Designing a minibinder against an actinomycete DIM6/NTAB family protein

A loop cysteine, flanked by a leucine and a serine, is the most distinctive residue of this binding site. The target is a conserved protein of the DIM6/NTAB family from Actinomycetes, and the binder is a helical miniprotein of 88 residues.

Target sequence: MTVGRVRPEERLRSVEVLREEFRRLMSRYFTGVTVVTSNDGEGKPHGLTCNSLTSVTLTPPTLLVCLNLCSGTLAAIRHSRGFVVNLLHDRARTTAKLFSSAAENRFRRVSWTSSPVLGLPWLDADAHSIAECRVTDTHVVGDHAIVYGEVTEVTMVEDTSCHPLLYGMRTFFDAPESVSATRKEDAVLANGHGSTG

Starting binder: MAYTFDELVDGYDEESAPSLDAESAEELAEAAERYGPEWAIEQLLAAFEGDLRTGGEAQDPERVAYLASFALSPEHREEFKRRYRERR

The predicted pose of the binder on its target:
């Protein structure tokens, strides 16, 4: 019995079917939306929209993002050894689309400042929450790098005026309206015992 | 001097190539050696579409052409250019 060899076409079609099923599966996993930002070795800002963010541990506070090797933002992160995760609010769909596109000069089209510790792009107008991170490790898998970051600074905006931008089923959504004074007008009558946090 | 997309894929304007891309270009080239040129062509074509699930959205054509010039042999550059034109 000769060892069976999968022909290239056969293997490619099998892999392609699984890739599409996996893509569809992941589309059902609803997430927030982030723009990951950094600076290159010349100080030029870079950023891309992604939702591959995961909290890893609290000790020390650590997260990861997964970035395509084709990404100029990944290249910038490797040079600066730092990045910022800008969690977008629902009024920032235009910014989410901008940093998903090939447009140049994107940082001239948004408001941003320098982050407190590493001096990286900080999208304080479009984000409801921001974490600045120092790179602690990277690991390449196929066409992507997993980038681990220890959190150096966080900032969060008041939740009453900002709802997170959500993504799922390949579509952006507004978050369901948070528990607001309008829906909790009875609670506003009393003492303002909110569960905000 | 302006170059077409095809000329950039063939490496004609190395002076305009963003220096920012060298590490990613080298890693993509190494992955192309590991996984084969068909895989590499597929990843480069996917870079035009992006997928925020996997940490990226569409890259501009000049950046993708630069990466292709590093990751693909001359004969595979021709196939990449052909498939790029079919999708555009």
């Amino acid at each position: 019995m000769t060892v069976g060899r999968v022909r290239p076409e056969e293997r490619l079609r099998s892999v392609e079917v699984l890739r599409e099923e996996f893509r569809r599966l992941m589309s059902r996993y609803f997430t927030g939306v982030t723009v990951v930002t950094s600076n290159d070795g010349e100080g030029k800002p870079h950023g891309l929209t992604c939702n591959s963010l995961t909290s890893v541990t609290l000790t020390p506070p650590t997260l990861l993002v997964c970035l395509n090797l084709c990404s100029g933002t990944l290249a910038a992160i490797r040079h600066s050894r730092g990045f910022v995760v800008n969690l977008l609010h629902d009024r920032a769909r235009t910014t989410a689309k901008l940093f998903s596109s090939a447009a140049e000069n994107r940082f001239r089209r948004v408001s941003w400042t320098s982050s407190p510790v590493l001096g990286l792009p900080w999208l304080d107008a479009d984000a409801h929450s921001i974490a600045e991170c120092r790179v602690t490790d990277t690991h390449v898998v196929g066409d992507h790098a997993i980038v681990y970051g220890e959190v150096t600074e966080v900032t969060m905006v008041e939740d009453t005026s900002c709802h997170p931008l959500l993504y799922g089923m390949r579509t952006f959504f507004d978050a369901p309206e948070s528990v607001s004074a309008t829906r909790k007008e009875d609670a506003v009558l009393a003492n303002g015992h909110g569960s905000t946090g | 001097m302006a170059y077409t997309f095809d000329e950039l894929v063939d490496g004609y304007d190395e002076e305009s190539a963003p220096s920012l891309d060298a590490e990613s270009a080298e890693e993509l080239a190494e992955a192309a050696e590991r996984y084969g040129p068909e895989w590499a062509i597929e990843q480069l074509l996917a870079a035009f579409e992006g997928d925020l699930r996997t940490g990226g959205e569409a890259q501009d054509p000049e950046r993708v052409a630069y990466l292709a010039s590093f990751a693909l042999s001359p004969e595979h550059r021709e196939e990449f250019k052909r498939r790029y034109r079919e999708r555009r």

All structures and outcomes here are computed rather than measured, with each effect judged by the score that a structure prediction model gives the interface.

At the start, the binder's helix 2 lies against target Leu69 and Arg78, helix 3 against Gly142 and Asp143, and helix 4 against the stretch from Cys70 to Gly72. The loop between helices 3 and 4 reaches target Met26, Asn51, Ser100 and Tyr167. Every mutation is in the binder, and each mutant is made from and compared with the best design so far, called the template.

1. Trp39 to Tyr changes a helix 3 residue that rests on target Gly142 and Asp143. The mutant is inferior by the score. It has no reliably predicted placement, so its new contacts cannot be read. Glycine leaves the target backbone exposed, and a broad indole probably covers that surface better than a single ring.

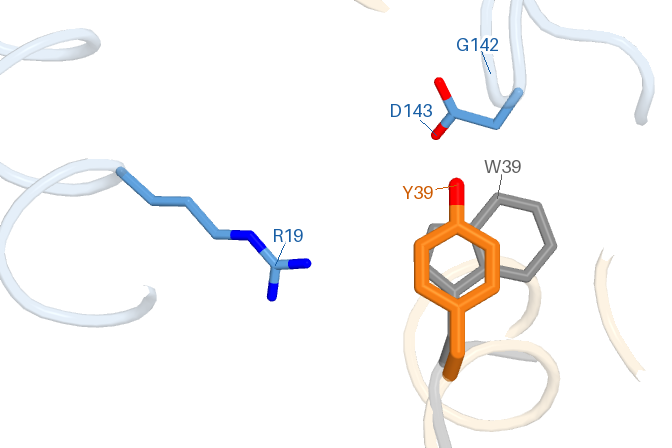
Trp39 to Tyr near target Arg19, Gly142 and Asp143, with the old side chain gray, the new one orange and target residues blue. These views use one predicted model apiece and draw its polar contacts as dashes; the text goes by what most predictions agree on, which may be fewer bonds.

2. Leu20 to Tyr is paired with Leu44 to Trp. Leu20, in helix 2, touches target Asp40, while Leu44, in helix 3, only grazes Cys70. By the score this pair is inferior, and the model cannot place it with confidence. Either aromatic ring may be too bulky for a space shaped around leucine.

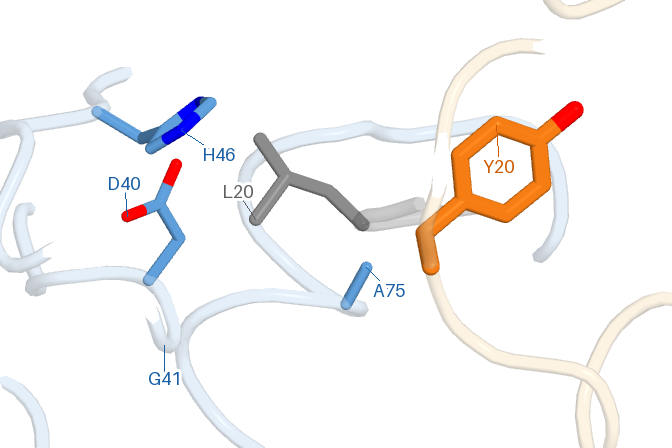
Leu20 to Tyr, with target Asp40, Gly41, His46 and Ala75.

3. Glu27 to Tyr comes with Arg63 to Ile. Glu27 lies on target Leu69 and forms a salt bridge with Arg78; Arg63, in helix 4, hydrogen bonds to the backbone of target Cys70 and Ser71. The result is inferior by the score, with an uncertain pose. Tyrosine lacks the charge and isoleucine the hydrogen bond donors, so either loss could be responsible.

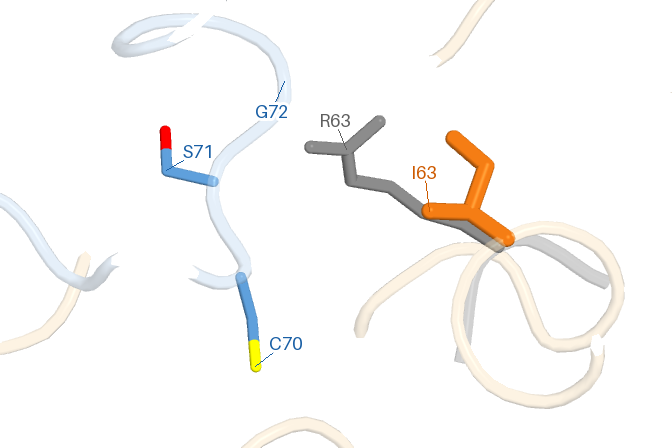
Arg63 to Ile, overlaid on the template's pose beside target Cys70, Ser71 and Gly72.

4. The binder loop takes Arg53 to Ser, Glu57 to Ala, Ala58 to Gly and Asp60 to Asn. Arg53 hydrogen bonds to the backbone of target Met26, Ser27 and Tyr29. Glu57 touches target Ser100, Ala58 bonds to it backbone to backbone, and Asp60 has no steady partner. This mutant is superior by the score and becomes the template. Ser53 now rests on target Met26 and Ala57 on Ser100, while Gly58 and Asn60 only brush the surface. Elsewhere, binder Ser24 gains a hydrogen bond to target Arg78, Asp51 a salt bridge to Arg170, and Val64 a contact with Cys70, although Gly55 loses its backbone bond to Asn68. Smaller side chains may let the loop settle differently, but no single mutation can take the credit.

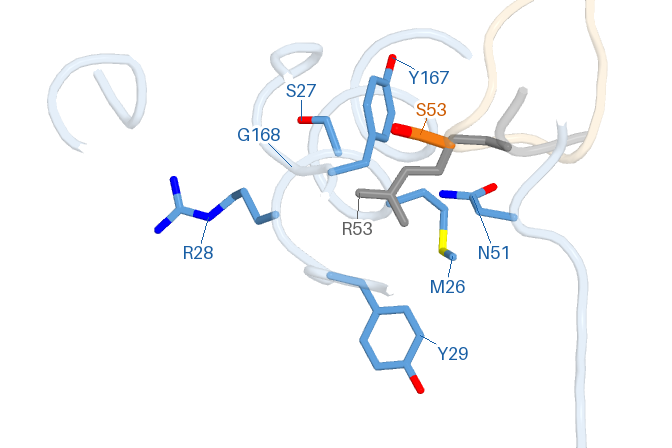
Arg53 to Ser among target Met26, Ser27, Tyr29, Asn51 and Tyr167.

5. Gln43 to Tyr, Ser53 to Phe, Ala57 to His and Arg63 to Ile are combined. The old residues contact target Asp143, Met26, Ser100 and the Leu69 to Gly72 stretch, respectively. The mutant proves far inferior by the score, and no dependable complex emerges. The added rings may crowd the interface, and the hydrogen bonding side chain of Arg63 is again missing.

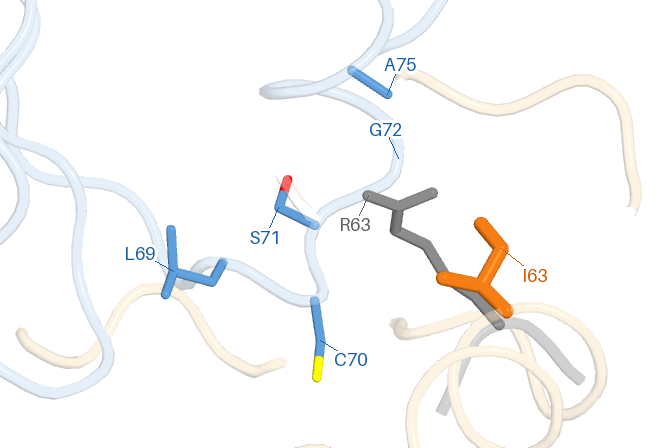
Arg63 to Ile, with target Leu69 through Gly72 and Ala75.

6. Gln43 to Ala, on its own, shortens a helix 3 side chain lying against target Asp143. The score rates it superior, and it is carried forward. Ala43 still touches Asp143, and binder Ala57 gains a contact with target Leu48. A methyl group seems sufficient here, perhaps because it lets the helix sit closer; alanine also favors helix formation.

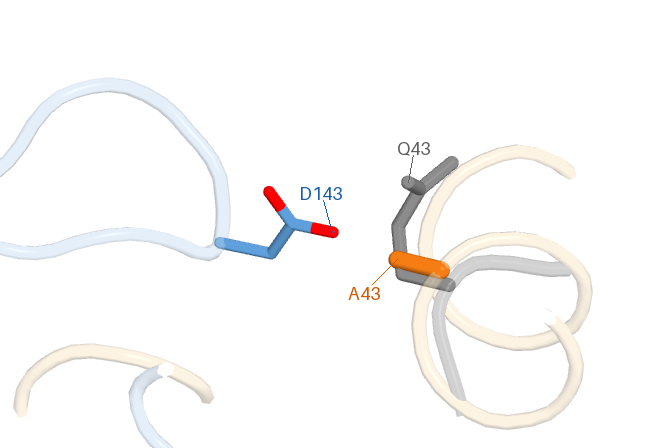
Gln43 to Ala beside target Asp143.

7. Trp39 to Ala and Arg63 to Thr replace the residues covering target Gly142 and Asp143 and target Cys70 to Gly72, respectively. By the score the pair is far inferior, and its position on the target is unresolved. Both replacements are probably too short to reach the surfaces that the original side chains cover.

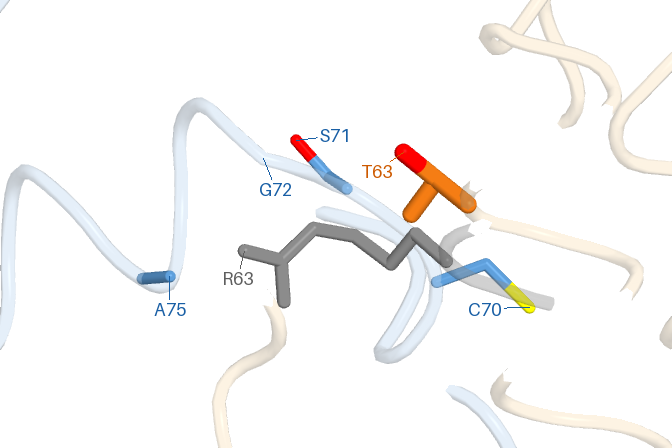
Arg63 to Thr near target Cys70, Ser71, Gly72 and Ala75.

8. Ala43 to Gln and Asn60 to Asp restore two starting residues. Ala43 touches target Asp143, and Asn60 has no consistent contact. This mutant is inferior by the score. Gln43 still meets Asp143, Asp60 stays free, and binder Ser53 gains a backbone hydrogen bond to target Asn51. However, binder Ala57 leaves target Leu48, and Glu49 loses a salt bridge to Arg23. Given mutant 6, glutamine is the likelier cause.

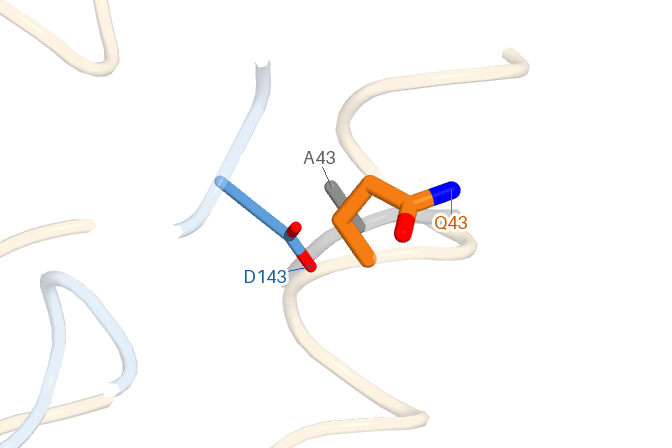
Ala43 to Gln beside target Asp143.

9. Leu20 to Ala, Asp51 to Lys, Arg63 to Asn and Leu67 to Tyr arrive together. In the template, Leu20 has no steady partner, Asp51 pairs with target Arg23, and Arg63 and Leu67 both touch target Cys70. The outcome is far inferior by the score, without a trustworthy pose. Lysine facing an arginine should be repelled, though the changes around Cys70 could matter as much.

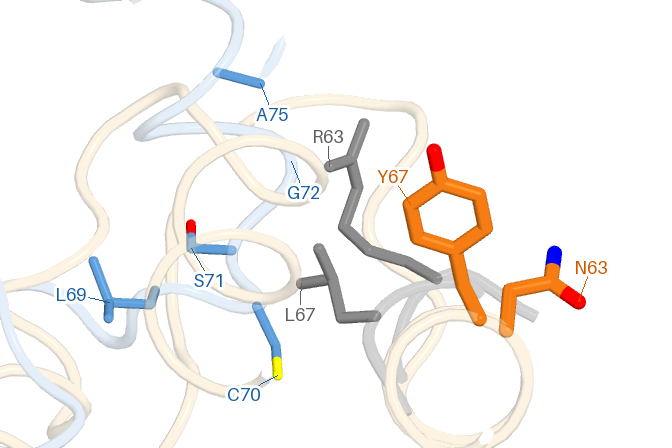
Arg63 to Asn and Leu67 to Tyr, overlaid on the template's pose near target Leu69 through Gly72.

10. The mutations are Asp21 to Asn, Ser24 to Arg, Gln59 to Phe and Arg63 to Phe. Asp21 touches target Ala75, Ser24 hydrogen bonds to Arg78, Gln59 lies on Asn68, Cys70 and Ser71, and Arg63 covers Cys70 to Gly72. The score marks this mutant as far inferior, and the model finds no convincing placement. Plausibly, the new arginine repels target Arg78, while the phenyl rings suit the polar backbone around Ser71 poorly.

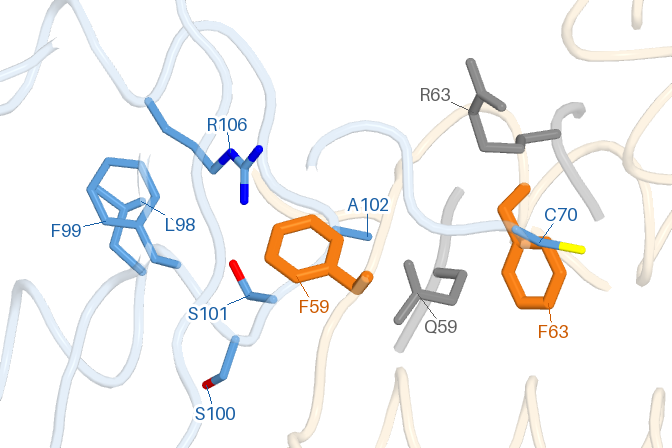
Gln59 to Phe and Arg63 to Phe, with target Cys70, Leu98 through Ala102, and Arg106.

11. Leu44 to Glu and Leu67 to Met alter two leucines near target Cys70, which Leu44 skims and Leu67 packs against. The mutant is far inferior by the score. Glu44 remains marginal, Met67 makes no steady contact, and binder Ala47 and Gln59 both leave Cys70, although Leu20 reaches it. Binder Glu42 also comes near the like charge of target Glu16. A charge at position 44 may disturb helix packing and shift the binder, but methionine could contribute too.

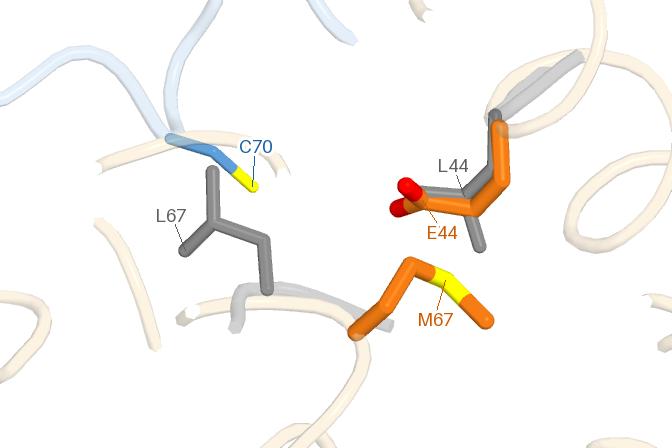
Leu67 to Met and Leu44 to Glu around target Cys70, with the template overlaid on the mutant's pose.

12. Leu44 to Ile, Ala47 to Ser, Glu49 to Gln and Gly56 to Tyr span helix 3 and the loop. Leu44 grazes target Cys70, Ala47 rests on it, Glu49 pairs with target Arg23, and Gly56 has no stable contact. By the score, the combination is far inferior. Ile44 and Ser47 keep the old contacts and Tyr56 just reaches target His144, but the salt bridge disappears and binder Val64 leaves Cys70. These modest changes do not clearly explain so large a drop; the loop may need glycine's flexibility.

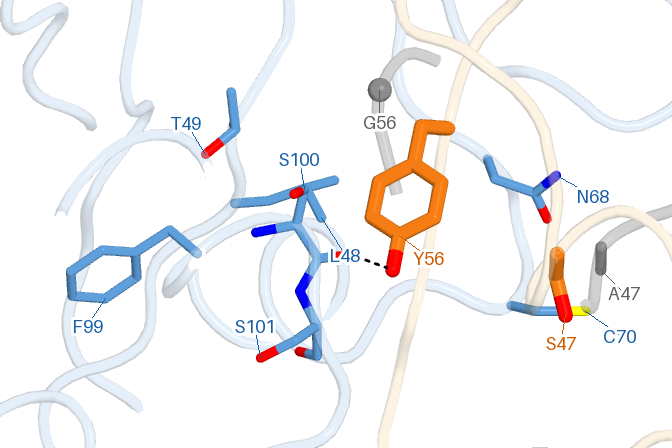
Gly56 to Tyr and Ala47 to Ser, with target Leu48, Asn68, Cys70 and Ser100.

13. Asp21 to His, Ala43 to Leu, Glu49 to Ser and Leu67 to Asn replace residues that contact target Ala75, Asp143, Arg23 and Cys70, in that order. This set is far inferior by the score and cannot be positioned reliably. Likely costs include renewed bulk at position 43 and a polar amide where leucine covered the cysteine.

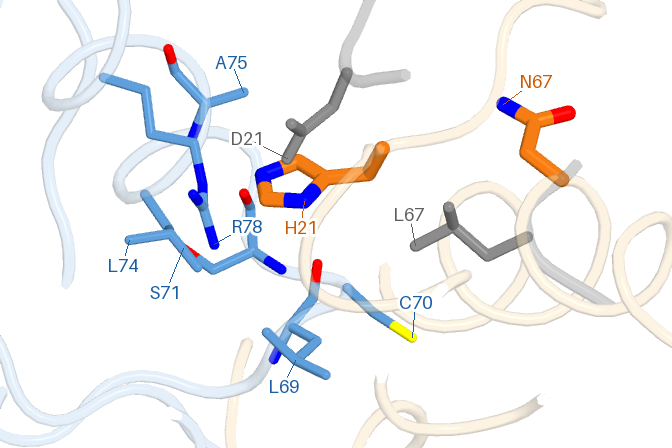
Asp21 to His and Leu67 to Asn, overlaid on the template's pose near target Leu69, Cys70, Ala75 and Arg78.

14. Asp21 to Trp is joined by Leu28 to Ala, Ala47 to Glu and Gln59 to Asp. Asp21 meets target Ala75, Leu28 lies on Leu69, and Ala47 and Gln59 both touch Cys70. The mutant comes out far inferior by the score, with its pose in doubt. Carboxylates beside the cysteine may be costly to bury, and trimming Leu28 probably removes useful nonpolar packing.

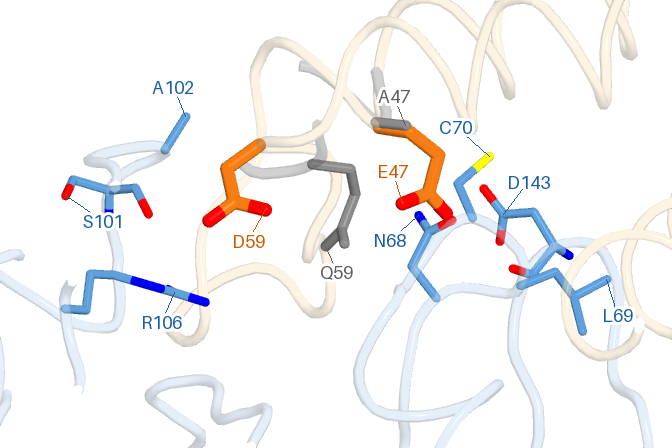
Gln59 to Asp and Ala47 to Glu, overlaid on the template's pose near target Asn68, Cys70, Ser101 and Asp143.

15. Glu42 to Asp accompanies Leu67 to Phe. Glu42 has no steady contact in the template, and Leu67 rests on target Cys70. Superior by the score, this mutant becomes the template. Asp42 forms a salt bridge with target Arg19, and Phe67 spans both Leu69 and Cys70. Binder Ala31 gains target Gly142 and Thr54 gains Phe22 and Met26, while Ala47 and Arg63 stop packing against Cys70 and Glu49 loses Arg23. Wider nonpolar coverage and the new charge pair are both plausible causes, and their effects cannot be separated.

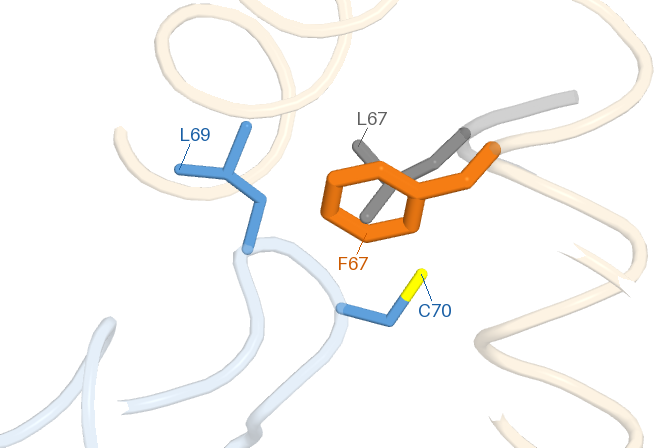
Leu67 to Phe beside target Leu69 and Cys70.

16. Glu27 to Gly, Gly55 to Arg, Gln59 to Phe and Phe67 to Leu are made together. Glu27 pairs with target Arg78 and touches Val140, while Gly55 skims Asn51, Ser52, Cys66 and His144. Gln59 and Phe67 between them cover target Asn68 to Ser71. The score finds the mutant far inferior. Gly27 only grazes Val140, Arg55 brushes target Leu48 and Ser100, and Phe59 and Leu67 keep Cys70 alone. Binder Ser24 also loses its packing with Leu69. The missing salt bridge and thinner coverage of this target loop probably both contribute.

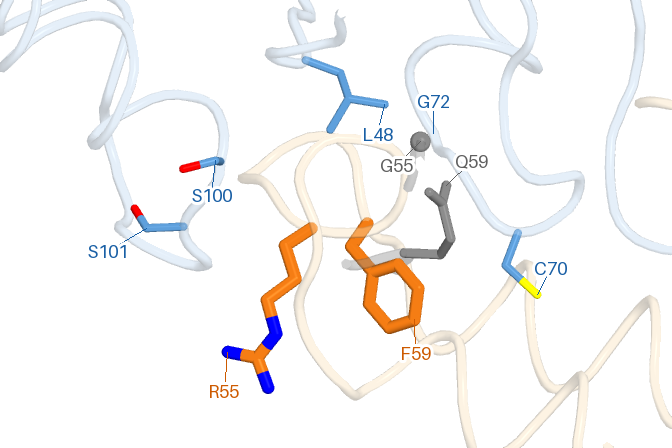
Gln59 to Phe and Gly55 to Arg near target Leu48, Cys70 and Ser100, with the template overlaid on the mutant's pose.

The best design overall is mutant 15, which is far superior to the start by the score and has a confidently predicted interface. It carries Glu42 to Asp, Gln43 to Ala, Arg53 to Ser, Glu57 to Ala, Ala58 to Gly, Asp60 to Asn and Leu67 to Phe.

Final binder: MAYTFDELVDGYDEESAPSLDAESAEELAEAAERYGPEWAIDALLAAFEGDLSTGGAGQNPERVAYFASFALSPEHREEFKRRYRERR

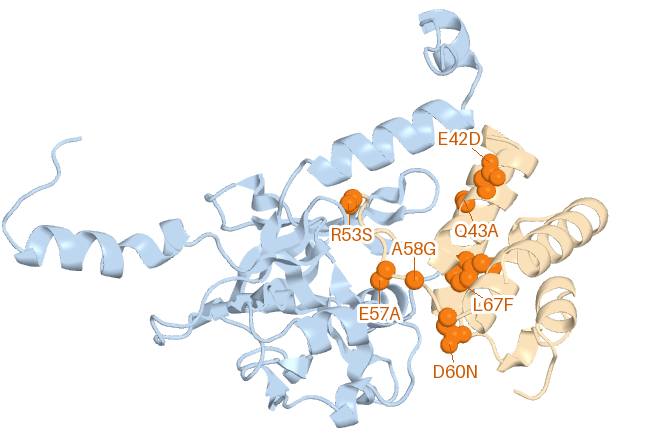
The final complex, with the target pale blue, the binder pale orange and side chains that differ from the start as orange spheres.

The predictions favor a binder that surrounds the target's Cys70 loop with both nonpolar and polar groups. Binder Phe67 and Leu28 supply the nonpolar cover, Gln59 lays a neutral amide alongside, and Arg63 donates hydrogen bonds to the target backbone. Every mutant lacking Arg63 loses a reliable pose, although each carries other mutations too. At target Gly142 and Asp143, single mutations give the cleanest evidence: a broad tryptophan is preferred at binder position 39 and a small alanine at 43.

Around this center, the favored design sets acidic side chains against target arginines: Glu23 and Glu27 with Arg78, Asp42 with Arg19, and Asp51 with Arg23 and Arg170. Its loop keeps small residues from 53 to 58, while Leu52, which is never varied, lies on target Tyr167 and Phe172. Mostly on the evidence of combined mutations, the predictions argue against bulk at position 43 or among those small loop residues, new negative charges beside Cys70, and positive charges facing the target's arginines.